Biochemist: The target is bacterial riboflavin synthase: MFTGIIQGKGEILFSKQFSDGLKLRVLMNELRTGLELGASVAVSGVCLTVVNFQGAWAEFDVIQETLDRSNLEMLQVGSHTNIERSLKMGDELGGHQVNGHIDCRAQILQIEQSPRNRKIWIELAPHWNRYLVPKGWIAVDGVSLTVVDVESDRFSVCLIPETLSRTTLGNATQTTHLNLEFDHQTKVIVESIERILPKFLEKVT

The starting nanobody, numbered sequentially, is: EVQLVESGGGLVQAGGSLRLSCVASGITFGDGLMAWYRQPPGNERDWVATIYKGKTFYADSVKGRFTVSRDNAKNTLYLQMNSLEPEDTATYYCWDNEEEIWGQGTLVTVSS

Predicted starting complex, target first:
């Protein structure tokens, strides 16, 4: 489990495609310290399991389903990624509950720059609109962000200076594809209402 | 066709120095990650040092004594080993991250 508070940026050292997945090697620098085999690491918001490491890098195996939903295949050697190590019991819970299970990837449609902040508009397929609430949560490349505007085919988030400097979102452009994970609690509520409410209304009538 | 060949190993007394070389053929070095490993007799292969984009990283056991460097004009990776101890006795291997290949190894024996 993660919080969407990025601990640092990693760098892709190696990426090799197989018929059923991807082998990924990520330079983690100090974030490698104390990492164990089998540990969970969010790599641009994707929960991955450490299968090997040495020096300052860790290695991951990525299954094809994860590749189909995320931007990991688009990352090249030398690309930077957001890194968050999994929560330990007793850790401070910043941000929000982030599972590291990517729902979809989406492209930046528009960037609005102000003196200190940046607002980005992100593509939103209609199916996902029901999981977004203004002032609610979303994880974008593993970064916990507050939703600002929601429209039928796009939504916006505001990136403050801390987020721009500490995460890969600072270097994002209109060609960037982002990993999206919608808020789990919102998904549970929406899906429960959609399943239960018709049955309840049927009973009352 | 892609090969790494180590050299410069040998017998040395404790406190001495050696410089290992790793020459690549079939590839040209760049900014990519390369590393030195060592395998002590009867033990598993251990990481020693890494170089990547001019940054260097060292195992705690060799920090301050060993220096990794690269000369791209000569297509050669180096390991300068100073203040050698008997515990440094091992076969030393060069490794290339991109190609995932190992050299054949060069034996270093440090006598007390």
């Amino acid at each position: 489990m993660f919080t969407g508070i990025i601990q640092g940026k990693g760098e892709i050292l190696f990426s090799k495609q197989f018929s059923d997945g991807l082998k990924l090697r990520v330079l983690m620098n100090e974030l490698r310290t104390g990492l164990e085999l089998g540990a969970s690491v969010a790599v641009s918001g994707v929960c991955l399991t450490v299968v090997n490491f040495q020096g300052a890098w860790a290695e991951f195996d990525v299954i094809q389903e994860t590749l189909d939903r995320s931007n990991l295949e688009m990352l090249q050697v030398g690309s930077h990624t957001n890194i968050e190590r999994s929560l330990k019991m007793g850790d401070e819970l910043g941000g929000h509950q982030v599972n590291g299970h990517i729902d979809c990837r989406a492209q930046i449609l528009q960037i609005e720059q102000s003196p200190r902040n940046r607002k980005i508009w992100i593509e939103l397929a209609p199916h996902w609109n029901r999981y977004l609430v203004p002032k609610g949560w979303i994880a974008v490349d593993g970064v916990s962000l507050t939703v600002v505007d929601v429209e039928s085919d796009r939504f916006s988030v505001c990136l403050i200076p801390e987020t721009l400097s500490r995460t890969t979102l600072g270097n994002a452009t209109q060609t960037t594809h982002l990993n999206l994970e919608f808020d789990h609690q919102t998904k549970v509520i929406v899906e429960s209402i959609e399943r239960i409410l018709p049955k309840f209304l049927e009973k009352v009538t | 066709e892609v090969q790494l060949v180590e050299s410069g190993g040998g017998l040395v007394q404790a406190g001495g120095s050696l410089r290992l070389s790793c020459v690549a053929s079939g590839i040209t070095f760049g900014d990519g990650l390369m590393a030195w490993y060592r395998q002590p007799p009867g033990n598993e292969r251990d990481w020693v040092a890494t170089i990547y984009k001019g940054k260097t990283f060292y195992a705690d056991s060799v920090k301050g004594r060993f220096t990794v460097s690269r000369d791209n004009a000569k297509n050669t990776l180096y390991l300068q080993m100073n203040s050698l101890e008997p515990e440094d006795t091992a076969t030393y291997y060069c490794w290339d991250n991109e190609e995932e290949i190992w050299g054949q190894g060069t034996l270093v024996t440090v006598s007390s």

Structural biologist: The structures are modeled, so every effect on binding is a prediction rather than a measurement.

Biochemist: The first step changes the binder's leucine 33 to phenylalanine in CDR1 and phenylalanine 57 to tryptophan in CDR2. What do the old residues touch?

Structural biologist: Leu33 rests against the target's Leu13, and Phe57 against its Ala56. The pair ranks far lower, with no reliable binding pose. Both side chains grow, so crowding is plausible, but this step cannot single out either.

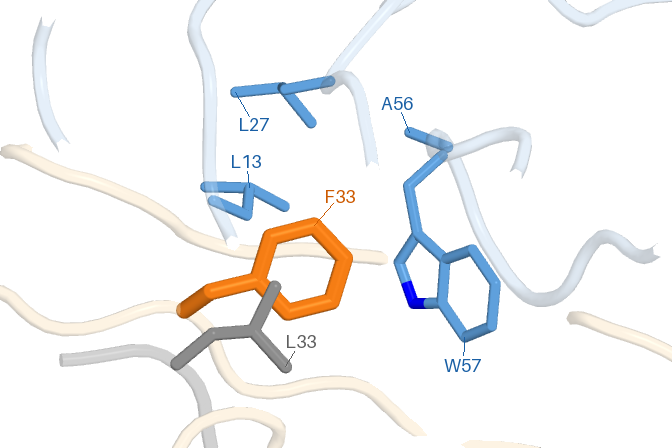
Leucine 33 to phenylalanine near the target's Leu13, Leu27, Ala56 and Trp57, with the old side chain gray, the new one orange and target residues blue. Only one of the repeated predictions is pictured each time, with dashes for its possible hydrogen bonds; the text goes by what most predictions agree on, which may be fewer bonds.

Biochemist: What about the binder's tyrosine 52 to phenylalanine, in CDR2?

Structural biologist: Tyr52 hydrogen-bonds to the target's Glu11 and lies against Glu11, Leu13 and Leu27. The change is predicted to diminish binding sharply, and no convincing pose emerges. Only the hydroxyl is removed, which suggests its bond to Glu11 matters.

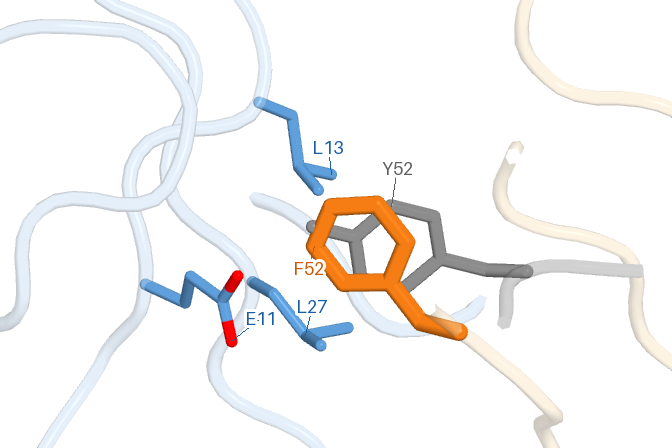
Tyrosine 52 to phenylalanine, with the target's Glu11, Leu13 and Leu27.

Biochemist: And aspartate 31 to asparagine in CDR1, with glutamate 98 to arginine in CDR3?

Structural biologist: The binder's Asp31 has no consistent target contact, and Glu98 only grazes the target's Phe14. This design ranks higher and becomes the running best. The contacts at both positions stay the same, so they don't explain the gain. A more positive overall charge might help, but neither change can be credited alone.

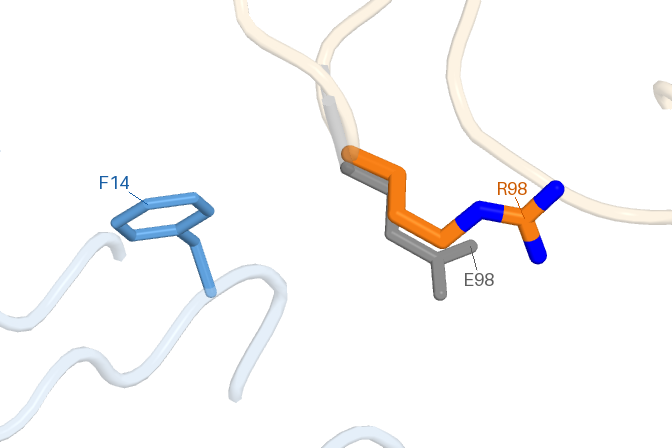
Glutamate 98 to arginine beside the target's Phe14.

Biochemist: Next is the binder's glutamate 100 to glutamine, in CDR3.

Structural biologist: Glu100 leans on the target's Phe14 and forms salt bridges with Lys23 and Arg25, though the target's Glu59, also negative, is close. Glutamine ranks far lower and leaves the pose uncertain. It keeps the shape without the charge, so the salt bridges probably outweigh any repulsion from Glu59.

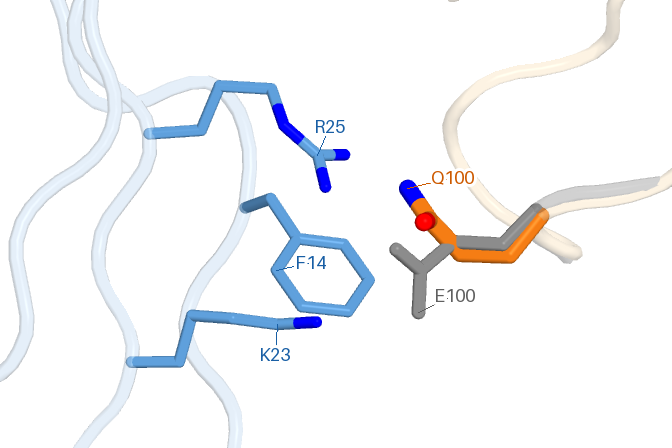
Glutamate 100 to glutamine, overlaid on the earlier pose, with the target's Phe14, Lys23 and Arg25.

Biochemist: How does leucine 33 to phenylalanine fare by itself?

Structural biologist: The binder's Leu33 sits against the target's Leu13, and replacing it is predicted to diminish binding. Phe33 keeps that contact and reaches the target's Trp57, but the binder's Glu100 loses its salt bridge to Lys23 and moves away from Glu59. The ring may nudge the interface out of register.

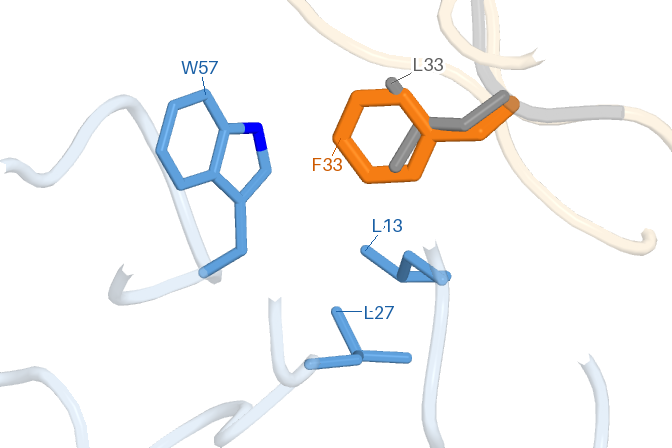
Leucine 33 to phenylalanine among the target's Leu13, Leu27 and Trp57.

Biochemist: Now methionine 34 to valine in CDR1, with lysine 55 to arginine in CDR2.

Structural biologist: The binder's Met34 makes no lasting target contact, while Lys55 just brushes Asn29 in a target loop. Together the changes rank higher, and both join the running best. Val34 also stays off the target, but Arg55 hydrogen-bonds to Asn29. Arginine's longer reach and extra donors may help, though an indirect effect of valine remains possible.

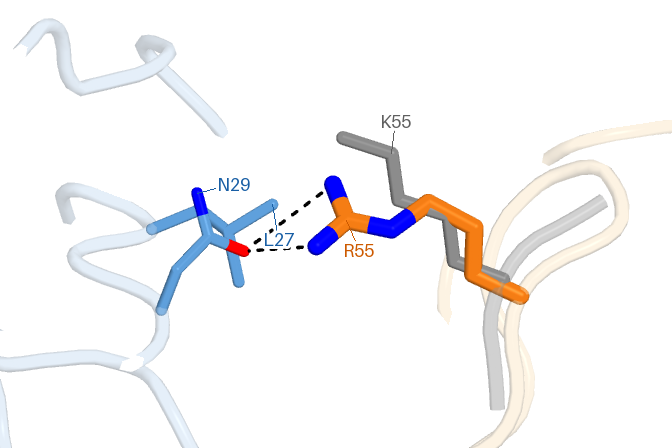
Lysine 55 to arginine, with the target's Leu27 and Asn29.

Biochemist: What happens with the binder's tyrosine 52 to arginine?

Structural biologist: That replaces the residue bonded to the target's Glu11 and nestled against Leu13 and Leu27. The variant ranks much lower, without a dependable pose. Arginine could pair with glutamate in principle, but a flexible, charged chain is probably a poor substitute for a ring beside two leucines.

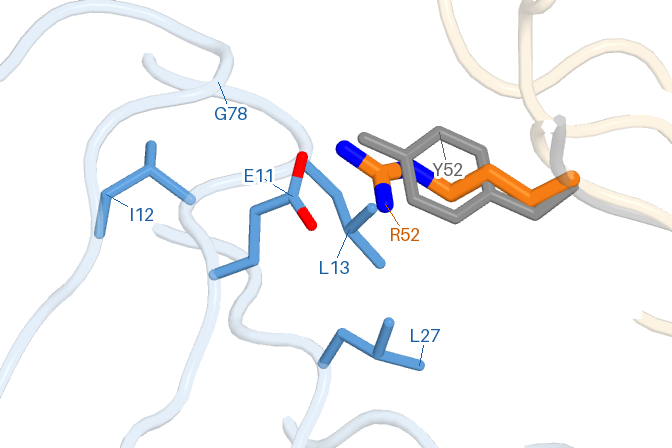
Tyrosine 52 to arginine, overlaid on the earlier pose, with the target's Glu11, Ile12, Leu13, Leu27 and Gly78.

Biochemist: Then comes phenylalanine 57 to isoleucine, with asparagine 97 to glycine in CDR3.

Structural biologist: The binder's Phe57 touches the target's Ala56, and Asn97 hydrogen-bonds to the target's Arg25 and the backbone of Leu13. The combination is predicted to diminish binding greatly, and the model finds no clear placement. Isoleucine lacks the flat ring, while glycine removes the bonding side chain and may loosen the loop. Either could be responsible.

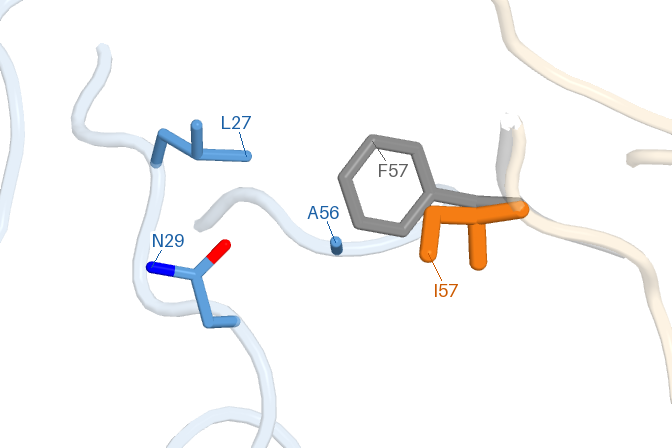
Phenylalanine 57 to isoleucine, overlaid on the earlier pose, with the target's Leu27, Asn29 and Ala56.

Biochemist: And phenylalanine 57 to tryptophan alone?

Structural biologist: The binder's Phe57 contacts only the target's Ala56. Tryptophan is predicted to boost binding and is carried into the running best. It touches both Ala56 and Leu27, so the larger ring probably covers more hydrophobic surface. That points toward Phe33 as the trouble in the first step.

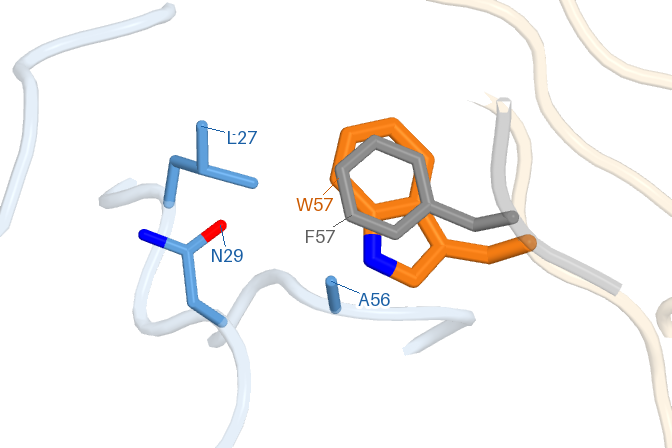
Phenylalanine 57 to tryptophan, with the target's Leu27, Asn29 and Ala56.

Biochemist: With that tryptophan in place, what does leucine 33 to phenylalanine do?

Structural biologist: The binder's Leu33 still meets the target's Leu13. This time phenylalanine ranks far lower. It again touches the target's Leu13 and Trp57, and the binder shifts position. There may be too little room for both enlarged side chains, and an added contact need not mean a better fit.

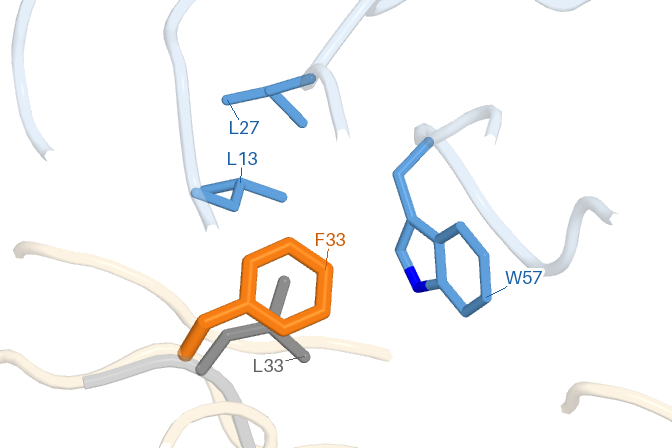
Leucine 33 to phenylalanine, with the target's Leu13, Leu27 and Trp57.

Biochemist: How about glutamate 100 to glutamine on this running best?

Structural biologist: The binder's Glu100 retains its contact with the target's Phe14 and its bridges to Lys23 and Arg25. Glutamine again ranks far lower, with no trustworthy pose. The gains elsewhere apparently cannot make up for the missing charge.

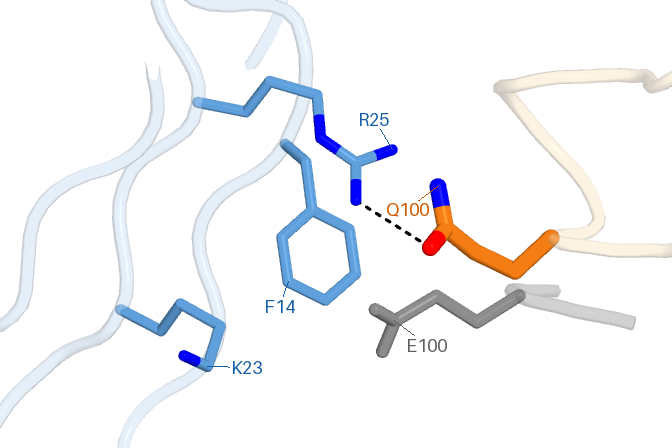
Glutamate 100 to glutamine beside the target's Phe14, Lys23 and Arg25.

Biochemist: What about leucine 33 to isoleucine with asparagine 97 to aspartate?

Structural biologist: Both binder residues meet the target's Leu13, Leu33 by packing and Asn97 by a hydrogen bond to its backbone. Asn97 also bonds to Arg25. A large drop in binding is predicted, and the pose is unresolved. Isoleucine branches nearer the backbone, and aspartate cannot donate a hydrogen bond as asparagine can, but their effects cannot be separated here.

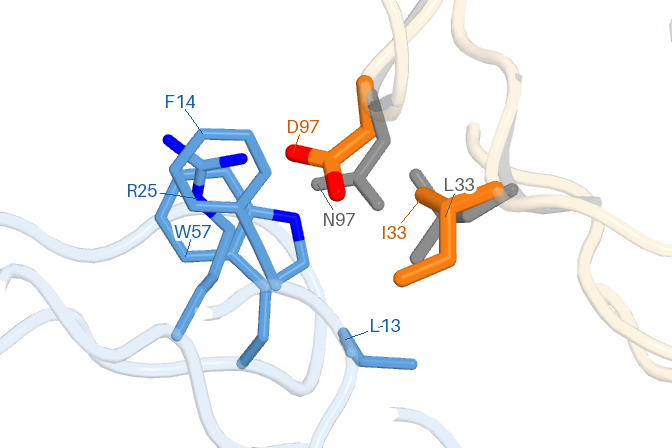
Asparagine 97 to aspartate and leucine 33 to isoleucine, overlaid on the earlier pose, with the target's Leu13, Phe14, Arg25 and Trp57.

Biochemist: And the binder's glutamate 100 to isoleucine?

Structural biologist: This swaps the residue touching the target's Phe14, Lys23 and Arg25 for a hydrophobic one. It ranks much lower. Ile100 holds no stable contact. Instead, the binder's Glu99 takes over Phe14 and the bridge to Lys23, and Asn97 gains a backbone hydrogen bond with Arg25. The rearrangement suggests that this patch favors an acid, and that the neighbor is an inadequate stand-in.

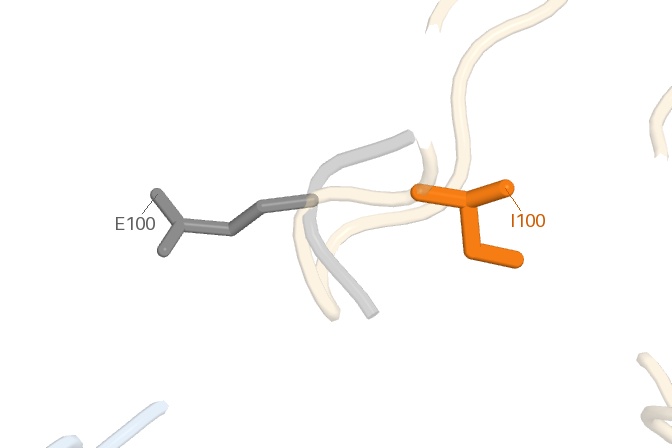
Glutamate 100 to isoleucine, with the old binder overlaid on the new pose and no target residue near enough to draw.

Biochemist: How does the binder's tyrosine 52 to aspartate do?

Structural biologist: Tyr52 still bonds to the target's Glu11 and covers Leu13 and Leu27. Aspartate is predicted to diminish binding severely. It loses those contacts and puts a negative charge near Glu11, where repulsion is likely. The binder's Arg55 leaves Asn29 for a salt bridge with Glu11, and Glu100 settles against Arg25, but these don't appear to compensate.

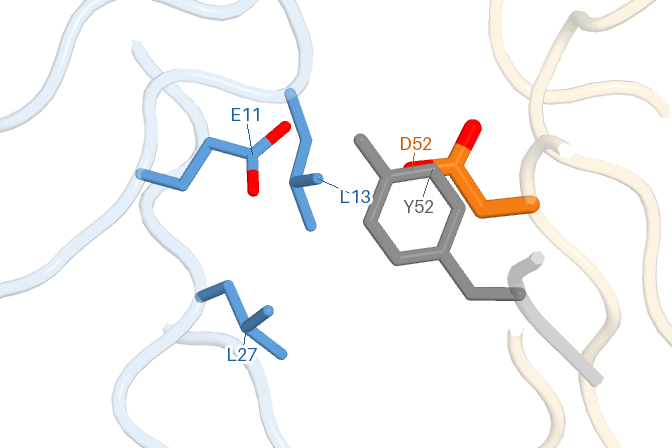
Tyrosine 52 to aspartate, with the target's Glu11, Leu13 and Leu27.

Biochemist: And tyrosine 52 to asparagine with asparagine 97 to isoleucine?

Structural biologist: The binder's Tyr52 contacts the target's Glu11, Leu13 and Leu27, while Asn97 bonds to Arg25 and the Leu13 backbone. The pair ranks far lower and yields no credible pose. Asparagine lacks tyrosine's ring and reach, and isoleucine's side chain cannot hydrogen-bond, so either loss might suffice.

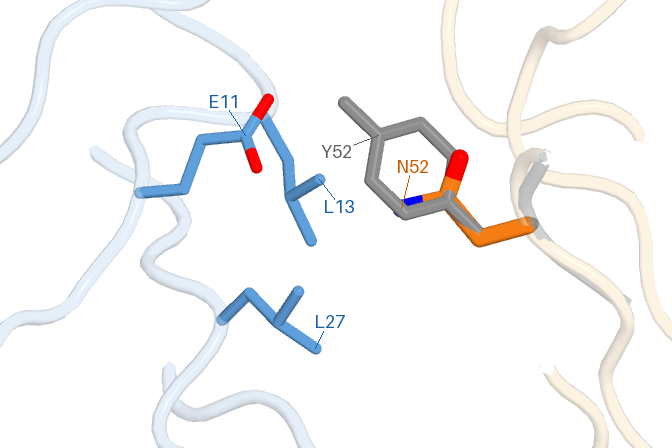
Tyrosine 52 to asparagine, overlaid on the earlier pose, with the target's Glu11, Leu13 and Leu27.

Biochemist: Which design is best overall?

Structural biologist: The one carrying aspartate 31 to asparagine, methionine 34 to valine, lysine 55 to arginine, phenylalanine 57 to tryptophan and glutamate 98 to arginine. It ranks far higher than the start, with moderate confidence in its predicted interface. Its sequence is: EVQLVESGGGLVQAGGSLRLSCVASGITFGNGLVAWYRQPPGNERDWVATIYKGRTWYADSVKGRFTVSRDNAKNTLYLQMNSLEPEDTATYYCWDNREEIWGQGTLVTVSS

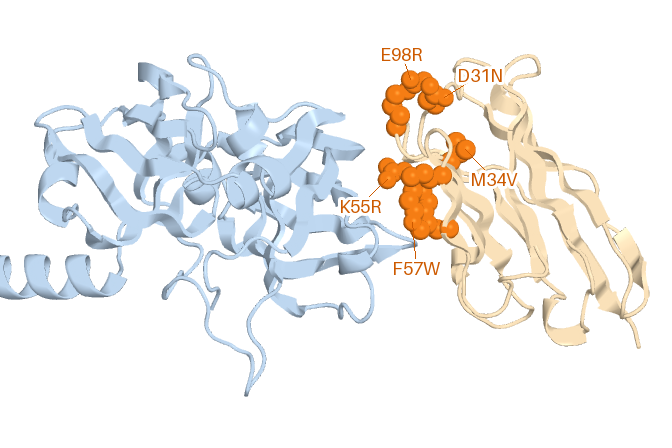
The final complex, with the target pale blue, the binder pale orange and the changed side chains as orange spheres.

Biochemist: So what does this target want from a binder?

Structural biologist: The predictions favor tyrosine at binder position 52, offering a hydroxyl to the target's Glu11 and a ring to Leu13 and Leu27, and glutamate at 100, facing Lys23 and Arg25. Around the target's hydrophobic patch they favor leucine at 33 and tryptophan at 57. Arginine at 55, bonding to Asn29, and asparagine at 97, bonding to Arg25 and the Leu13 backbone, also look suitable, though neither position is changed alone.

The remaining contacts go untested: the binder's Lys53 pairs with Glu11, its Trp95 lies on the target's Arg25 and Trp57, and its framework Tyr37 and Trp47 meet Gln54, with Trp47 also touching Gly55. The predictions argue against a bulky ring at 33, an uncharged residue at 100, and anything at 52 that gives up the ring or its hydroxyl.